Q: What chemical problem does this site pose for a binder?

A: The target, a tetratricopeptide repeat protein from an unclassified Rathayibacter, presents helices on which exposed leucines lie among glutamates, serines and an arginine. A binder has to cover the greasy parts without leaving the neighbouring charges stranded. All structures and effects here come from computation, not from experiment.

Q: The target sequence is: MAEFSAPVENVDAASAAVLIRRGVALRELGVIEGALEAFDRVVRPTVTSARPVELRAEALLERASTLLSDGRTAPARRDLERVLSRNPDSAAAHELLAVTGR

The starting nanobody, numbered sequentially along its chain, is: QVQLQESGGGLVQAGGSLRLSCAASGSISRFHRMGWYRQAPGKQRELVAVIIFNIIKYADSVKGRFTISRDNAKNTVYLQMDSLRPEDTAVYYCNAVTFGIGPEDYWGQGTQVTVSS

This is the structural model for those sequences.
Amino acid sequence: MAEFSAPVENVDAASAAVLIRRGVALRELGVIEGALEAFDRVVRPTVTSARPVELRAEALLERASTLLSDGRTAPARRDLERVLSRNPDSAAAHELLAVTGR
Amino acid sequence: QVQLQESGGGLVQAGGSLRLSCAASGSISRFHRMGWYRQAPGKQRELVAVIIFNIIKYADSVKGRFTISRDNAKNTVYLQMDSLRPEDTAVYYCNAVTFGIGPEDYWGQGTQVTVSS
């Protein structure tokens, strides 16, 4: 039996940038779950390799900061650790991790 | 190339209010950190308020009186300053830090805030 699952999106650089801006705007409006979904679309696997690593890292940082401000520390830390696994010297990730100790 | 332009400074009586704005222009850059520092004559520059993504931090001396906010679509950060005191007199500098490997640190030219008794 074939089961239809959520499709892996084809998110390229232009779509990723738009999704990040959308997520930030939704967060400013207090639409937190909408913001998280927009960032998730950039973070999750895609059918193309054209998604810039920098934009994926940016989405992880934005999702982490959104999760932190919503009191969801554990998933935020997971996002930050993913950023640091690729770029151990990320000043942004270290600054946000310091917030998790509160 | 990014340029930061402050506005909103001036002379105000103690107990009054001012609203500072700082708009980033030039190349399309996204900032992970935007904020305000100040420097009084003879003193070192000190942090006033900063937004790191959407996490806000204040210096203890301004908590409850100053409010920082930002409009990410406009790359603009604001500082609402209420209940101003003469000791808030300083040049206020906007600061912004970019994303990415080798983040760049940008500063405005400063705007004078003078609080008279």

How do they meet?

A: The nanobody's CDR2 lies across the helices: I52, F53 and I55 share the target's L96, while N54 hydrogen-bonds to the target's S65 and S69. In CDR1, R30 and R33 form salt bridges with the target's E58 and E95. Each step edits the parent sequence, meaning the best nanobody so far. Contact partners are target residues unless stated otherwise.

Q: What's the verdict on R30Y, I52Y and I55H together?

A: Very unfavourable, with much weaker predicted binding. Originally R30 pairs with E58, I52 touches E95 and L96, and I55 covers L68, S69, L96 and V99. The variant has no reliable placement, so lost charge, added bulk and added polarity all remain possible causes.

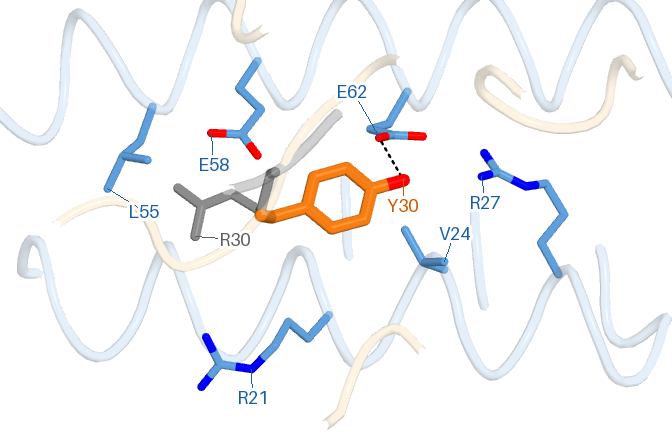
R30Y near R27, E58 and E62, with the old side chain gray, the new one orange and target residues blue. These views use one predicted model apiece and draw its polar contacts as dashes; the description keeps to bonds found in a majority of the models.

Q: What is the expected binding outcome of I52P with F53A?

A: Probably greatly diminished binding, with no dependable docking. F53 normally spans L61, E62, S65, A92 and L96, which alanine is too small to do. Proline also constrains the backbone where I52 meets L96, so either edit could be responsible.

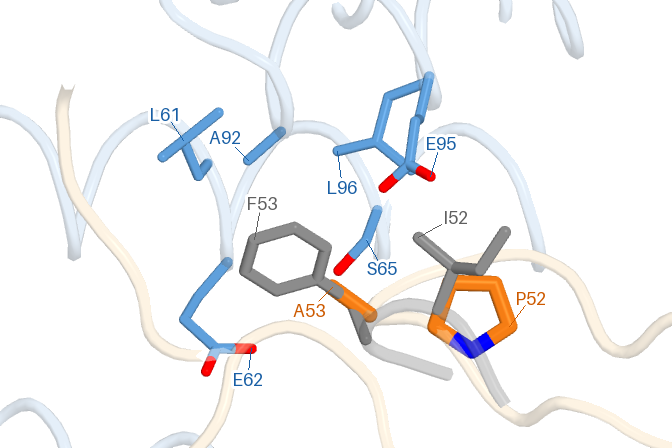
F53A and I52P, laid onto the parent's pose, near L61, S65, E95 and L96.

Q: Is the R30K, H32Y, N54Y variant an improvement over the parent sequence?

A: No, it's a predicted step backward. K30 keeps the E58 salt bridge, and Y32 retains histidine's A92 contact while adding a hydrogen bond to E95. Y54 leaves the serines to hydrogen-bond with R27 and E28. The nanobody also settles differently, and no single edit can be blamed.

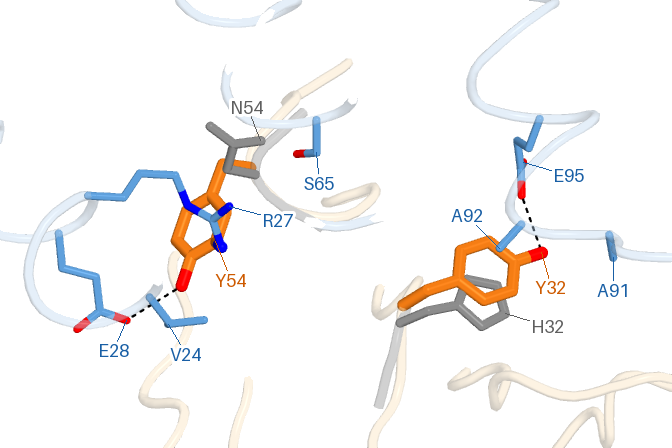
N54Y and H32Y amid R27, E28, A92 and E95.

Q: What's the verdict on F53Y?

A: Favourable: predicted binding improves, and this becomes the parent sequence. The ring keeps L61, E62, S65 and L96 but releases A92. Elsewhere, the nanobody's H32 gains a hydrogen bond to E58, its F99 trades E58 for A92, and its R30 approaches the like-charged R27. Tyrosine plausibly suits this spot by covering leucines while offering a hydroxyl to an acidic rim.

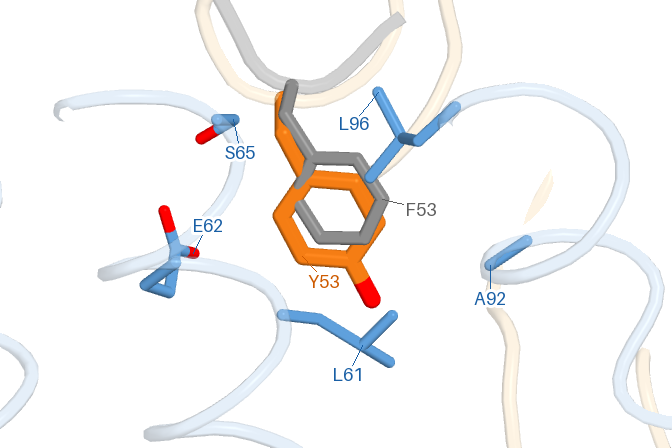
F53Y beside L61, E62, S65, A92 and L96.

Q: What is the expected binding outcome of R30W?

A: Probably diminished binding. In the current parent, R30 touches V24 and forms a salt bridge with E62, whereas tryptophan finds no lasting partner. Losing those contacts seems to outweigh any relief from repulsion by R27.

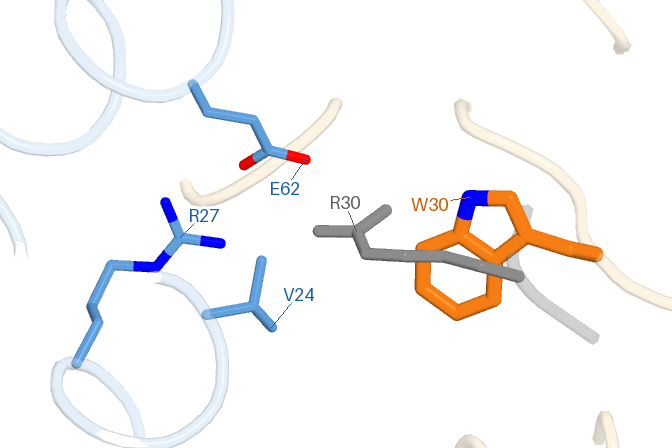
R30W near V24, R27 and E62.

Q: Does N54E improve on the parent sequence?

A: No, it's a large predicted step backward. The glutamate forms a salt bridge with R27 but gives up asparagine's S65 contact and S69 hydrogen bond, and the nanobody's I55 loses S69 too. One charge pair may not repay looser seating and extra negative charge on an acidic face.

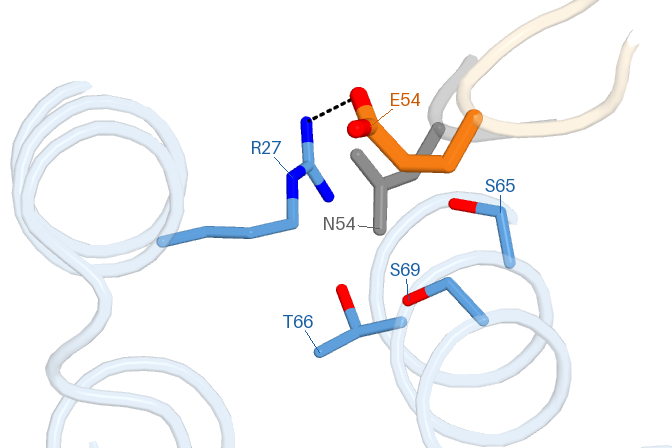
N54E beside R27, S65 and S69.

Q: What's the verdict on I52F with N54Q?

A: Strongly unfavourable in the prediction, which cannot settle on a bound arrangement. Both side chains grow, one where isoleucine meets E95 and L96, the other where asparagine meets R27, S65 and S69. Crowding is plausible, but there are no new contacts to confirm it.

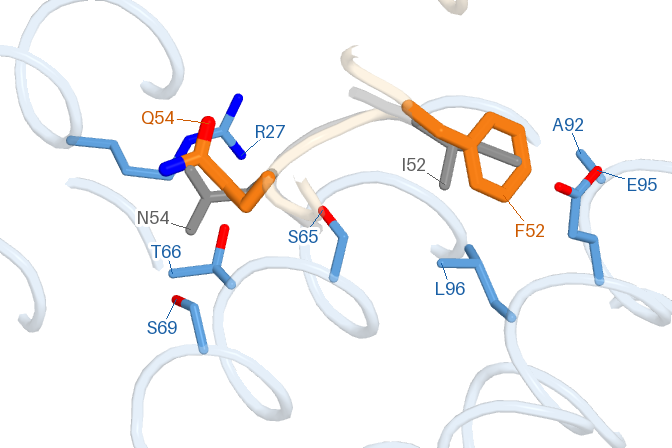
N54Q and I52F near R27, S65, S69, E95 and L96.

Q: What is the expected binding outcome of I52V?

A: Probably diminished binding. Valine still touches E95 and L96, and the nanobody's Y53 even gains E58, so the contacts don't explain the decline. With one carbon fewer, valine may fill the space less well.

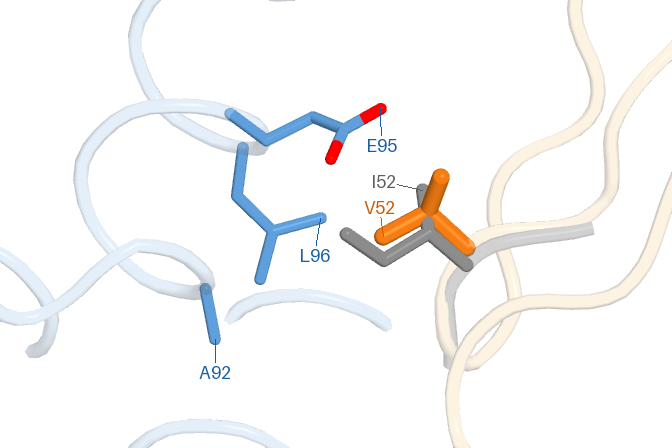
I52V beside A92, E95 and L96.

Q: Is N54V with I55V an improvement over the parent sequence?

A: Yes, a predicted improvement, and both edits are carried forward. V54 keeps R27 and S65 without the hydrogen bond to S69. V55 also lets go of S69 but retains S65, L68, L96 and V99. Compact nonpolar groups may fit closely and cost less to strip of water, though the credit belongs to the pair.

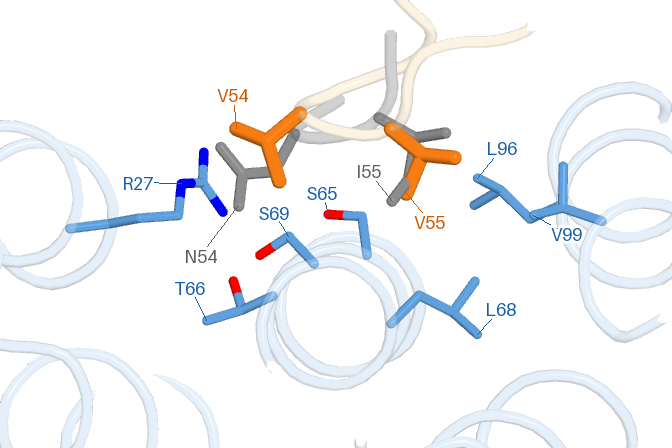
I55V and N54V against R27, S65, L68, L96 and V99.

Q: What's the verdict on Y53F?

A: Unfavourable, with weaker predicted binding. In this parent Y53 hydrogen-bonds to E58. Phenylalanine keeps L61, E62, S65 and L96 but loses E58, while the nanobody's F99 moves from A92 back to E58. Tyrosine is now favoured in both directions of the swap, which points to its hydroxyl.

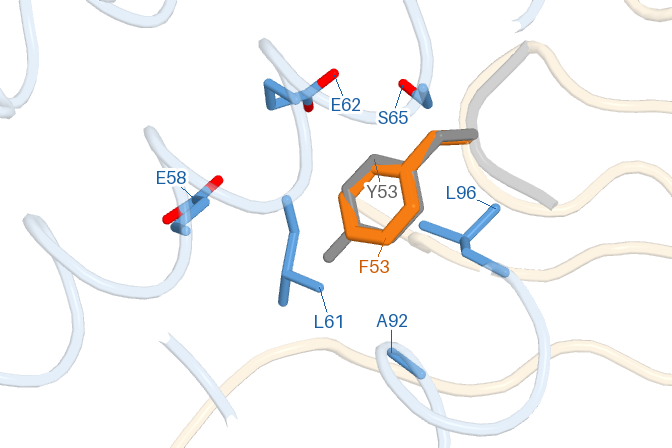
Y53F near E58, L61, E62, S65 and L96.

Q: What is the expected binding outcome of Y53L with V54I?

A: Probably much diminished binding. Leucine keeps L61, S65 and L96 but reaches neither E58 nor E62, while isoleucine adds S69 to valine's partners. The nanobody repositions: its H32 and F99 gain contacts, but its R33 loses the E95 salt bridge and its I52 leaves L96. Greasy contact alone seems not to replace tyrosine, although V54I may contribute.

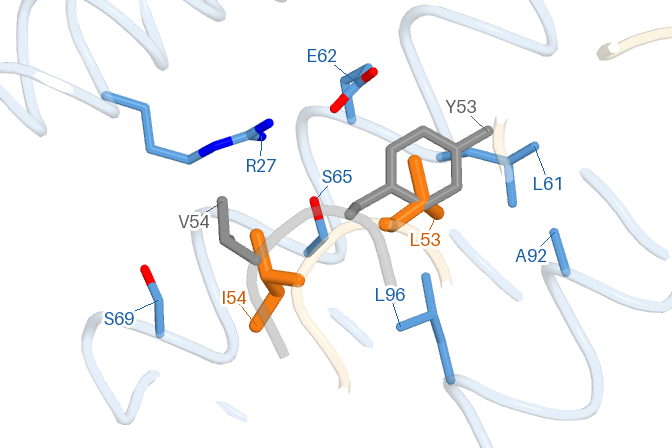
Y53L and V54I among R27, L61, E62, S65 and L96.

Q: Does I52Y improve on the parent sequence?

A: No, it's a large predicted step backward, leaving no trustworthy model of the complex. Because this edit comes alone, it suggests that the space isoleucine occupies against E95 and L96 accommodates tyrosine poorly.

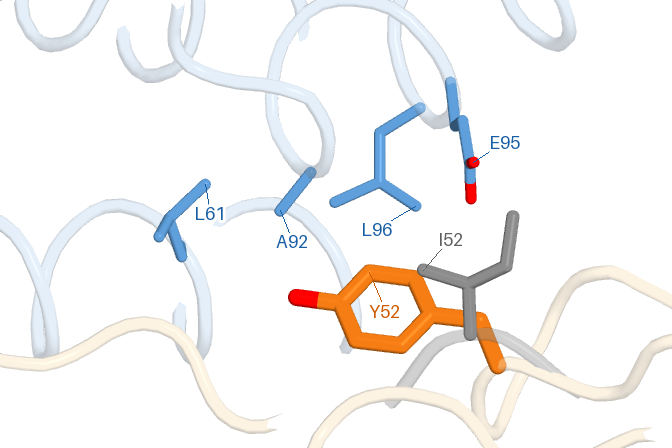
I52Y near L61, A92, E95 and L96.

Q: What's the verdict on V54W with V55L?

A: Very unfavourable, with much weaker predicted binding. Tryptophan adds L68 and S69 to R27 and S65, but L55 keeps only V99, losing S65, L68 and L96. The big ring may be displacing its neighbour from the hydrophobic patch, or leucine may simply be the wrong shape.

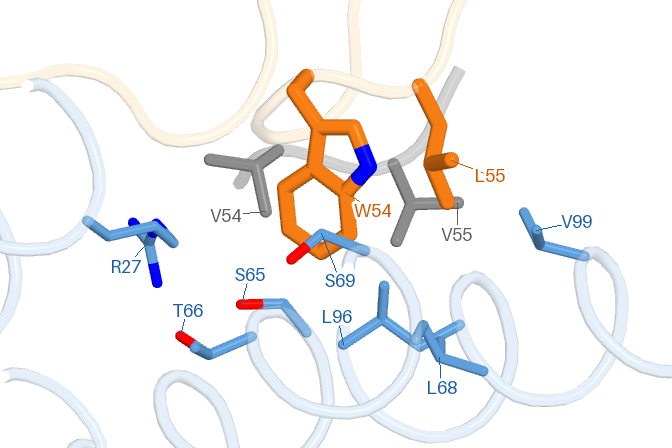
V54W and V55L around R27, S65, L68, L96 and V99.

Q: What is the expected binding outcome of H32N with I52F?

A: Probably greatly diminished binding. Asparagine loses histidine's hydrogen bond to E58 and finds no consistent substitute. F52 adds A92 to E95 and L96, while the nanobody's I101 loses the target's E54. Every variant with an aromatic at 52 fares badly, but H32N could share the blame here.

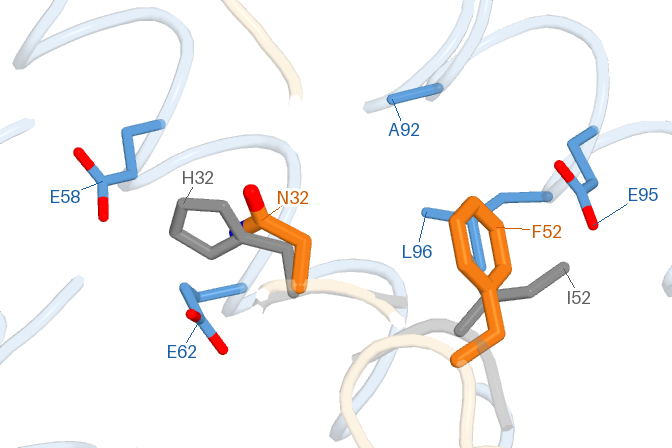
I52F and H32N near E58, A92, E95 and L96.

Q: Is the H32Y, I52L, F99K variant an improvement over the parent sequence?

A: Yes, a predicted improvement, and all three edits are kept. Y32 exchanges the E58 hydrogen bond for one to E95 and rests against A92. L52 keeps E95 but not L96. In CDR3, K99 leaves phenylalanine's A92 contact and forms salt bridges with E58 and E62, while the nanobody's R30 loses E62 and moves away from R27. Lysine appears to take over the acidic patch as tyrosine serves E95. No edit is isolated, however, and H32Y also features in an earlier losing combination.

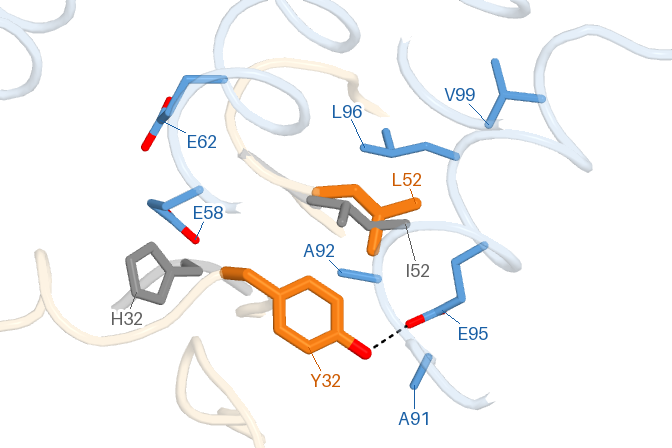
I52L and H32Y near E58, A92, E95 and L96.

Q: What's the verdict on Y32V, Y53K and V54Y?

A: Strongly unfavourable for predicted binding, with no convincing placement. The edits remove the tyrosines that hydrogen-bond to E95 and E58, and put a large ring where valine meets R27 and S65. Their separate effects are unknown.

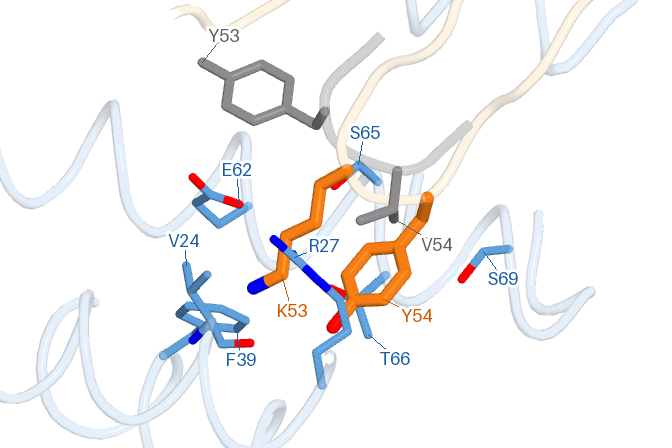
V54Y and Y53K, laid onto the parent's pose, near R27, E62, S65 and S69.

Q: What is the expected binding outcome of Y32V with V54N?

A: Probably much diminished binding. V32 gives up A92 and E95 and only grazes E58. N54 keeps R27 and hydrogen-bonds to S65 and S69. The nanobody's R30 regains E62, again close to R27, and its K57 pairs with E95, but its Y53 loses L96 and its K99 loses E62. The added polar contacts apparently do not offset those losses.

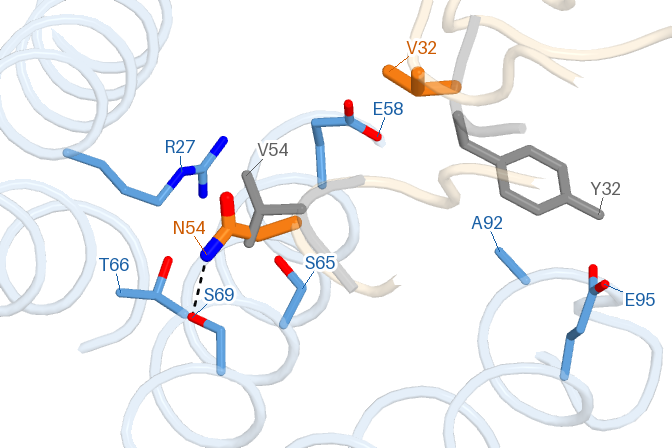
V54N and Y32V near R27, E58, S65, S69 and E95.

Q: Which design comes out best?

A: The one carrying H32Y, I52L, F53Y, N54V, I55V and F99K. It is predicted to bind far better than the start, with a confidently modelled interface.

Its sequence is: QVQLQESGGGLVQAGGSLRLSCAASGSISRFYRMGWYRQAPGKQRELVAVILYVVIKYADSVKGRFTISRDNAKNTVYLQMDSLRPEDTAVYYCNAVTKGIGPEDYWGQGTQVTVSS

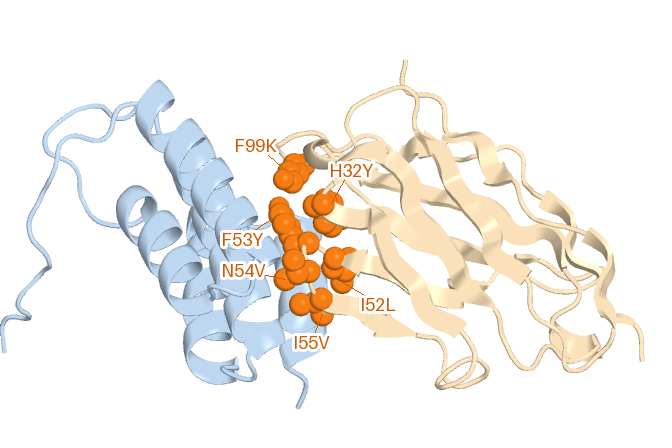
The whole final complex, with the target pale blue, the nanobody pale orange and side chains that differ from the start as orange spheres.

Q: So what does this target want from a binder?

A: The predictions favour a central tyrosine at nanobody position 53, covering the target's L61 and L96 while hydrogen-bonding to E58. Around it they favour aliphatic side chains: leucine or isoleucine at 52, and the valine pair at 54 and 55, lying against R27, S65, L68, L96 and V99.

The target's glutamates appear to want hydrogen-bond donors and positive charge. In the best design, the nanobody's Y32 and R33 serve E95, its K99 serves E58 and E62, and its framework N72 serves E28. Support for Y32 and K99 comes from combined edits, and R33 and N72 are never varied.

The predictions argue against tyrosine or valine at 52, tryptophan at 30, glutamate at 54 and removing the hydroxyl at 53. Large rings at 54, phenylalanine at 52 and small residues at 32 occur only in losing combinations. An added salt bridge or contact is best judged by what the neighbouring residues give up for it.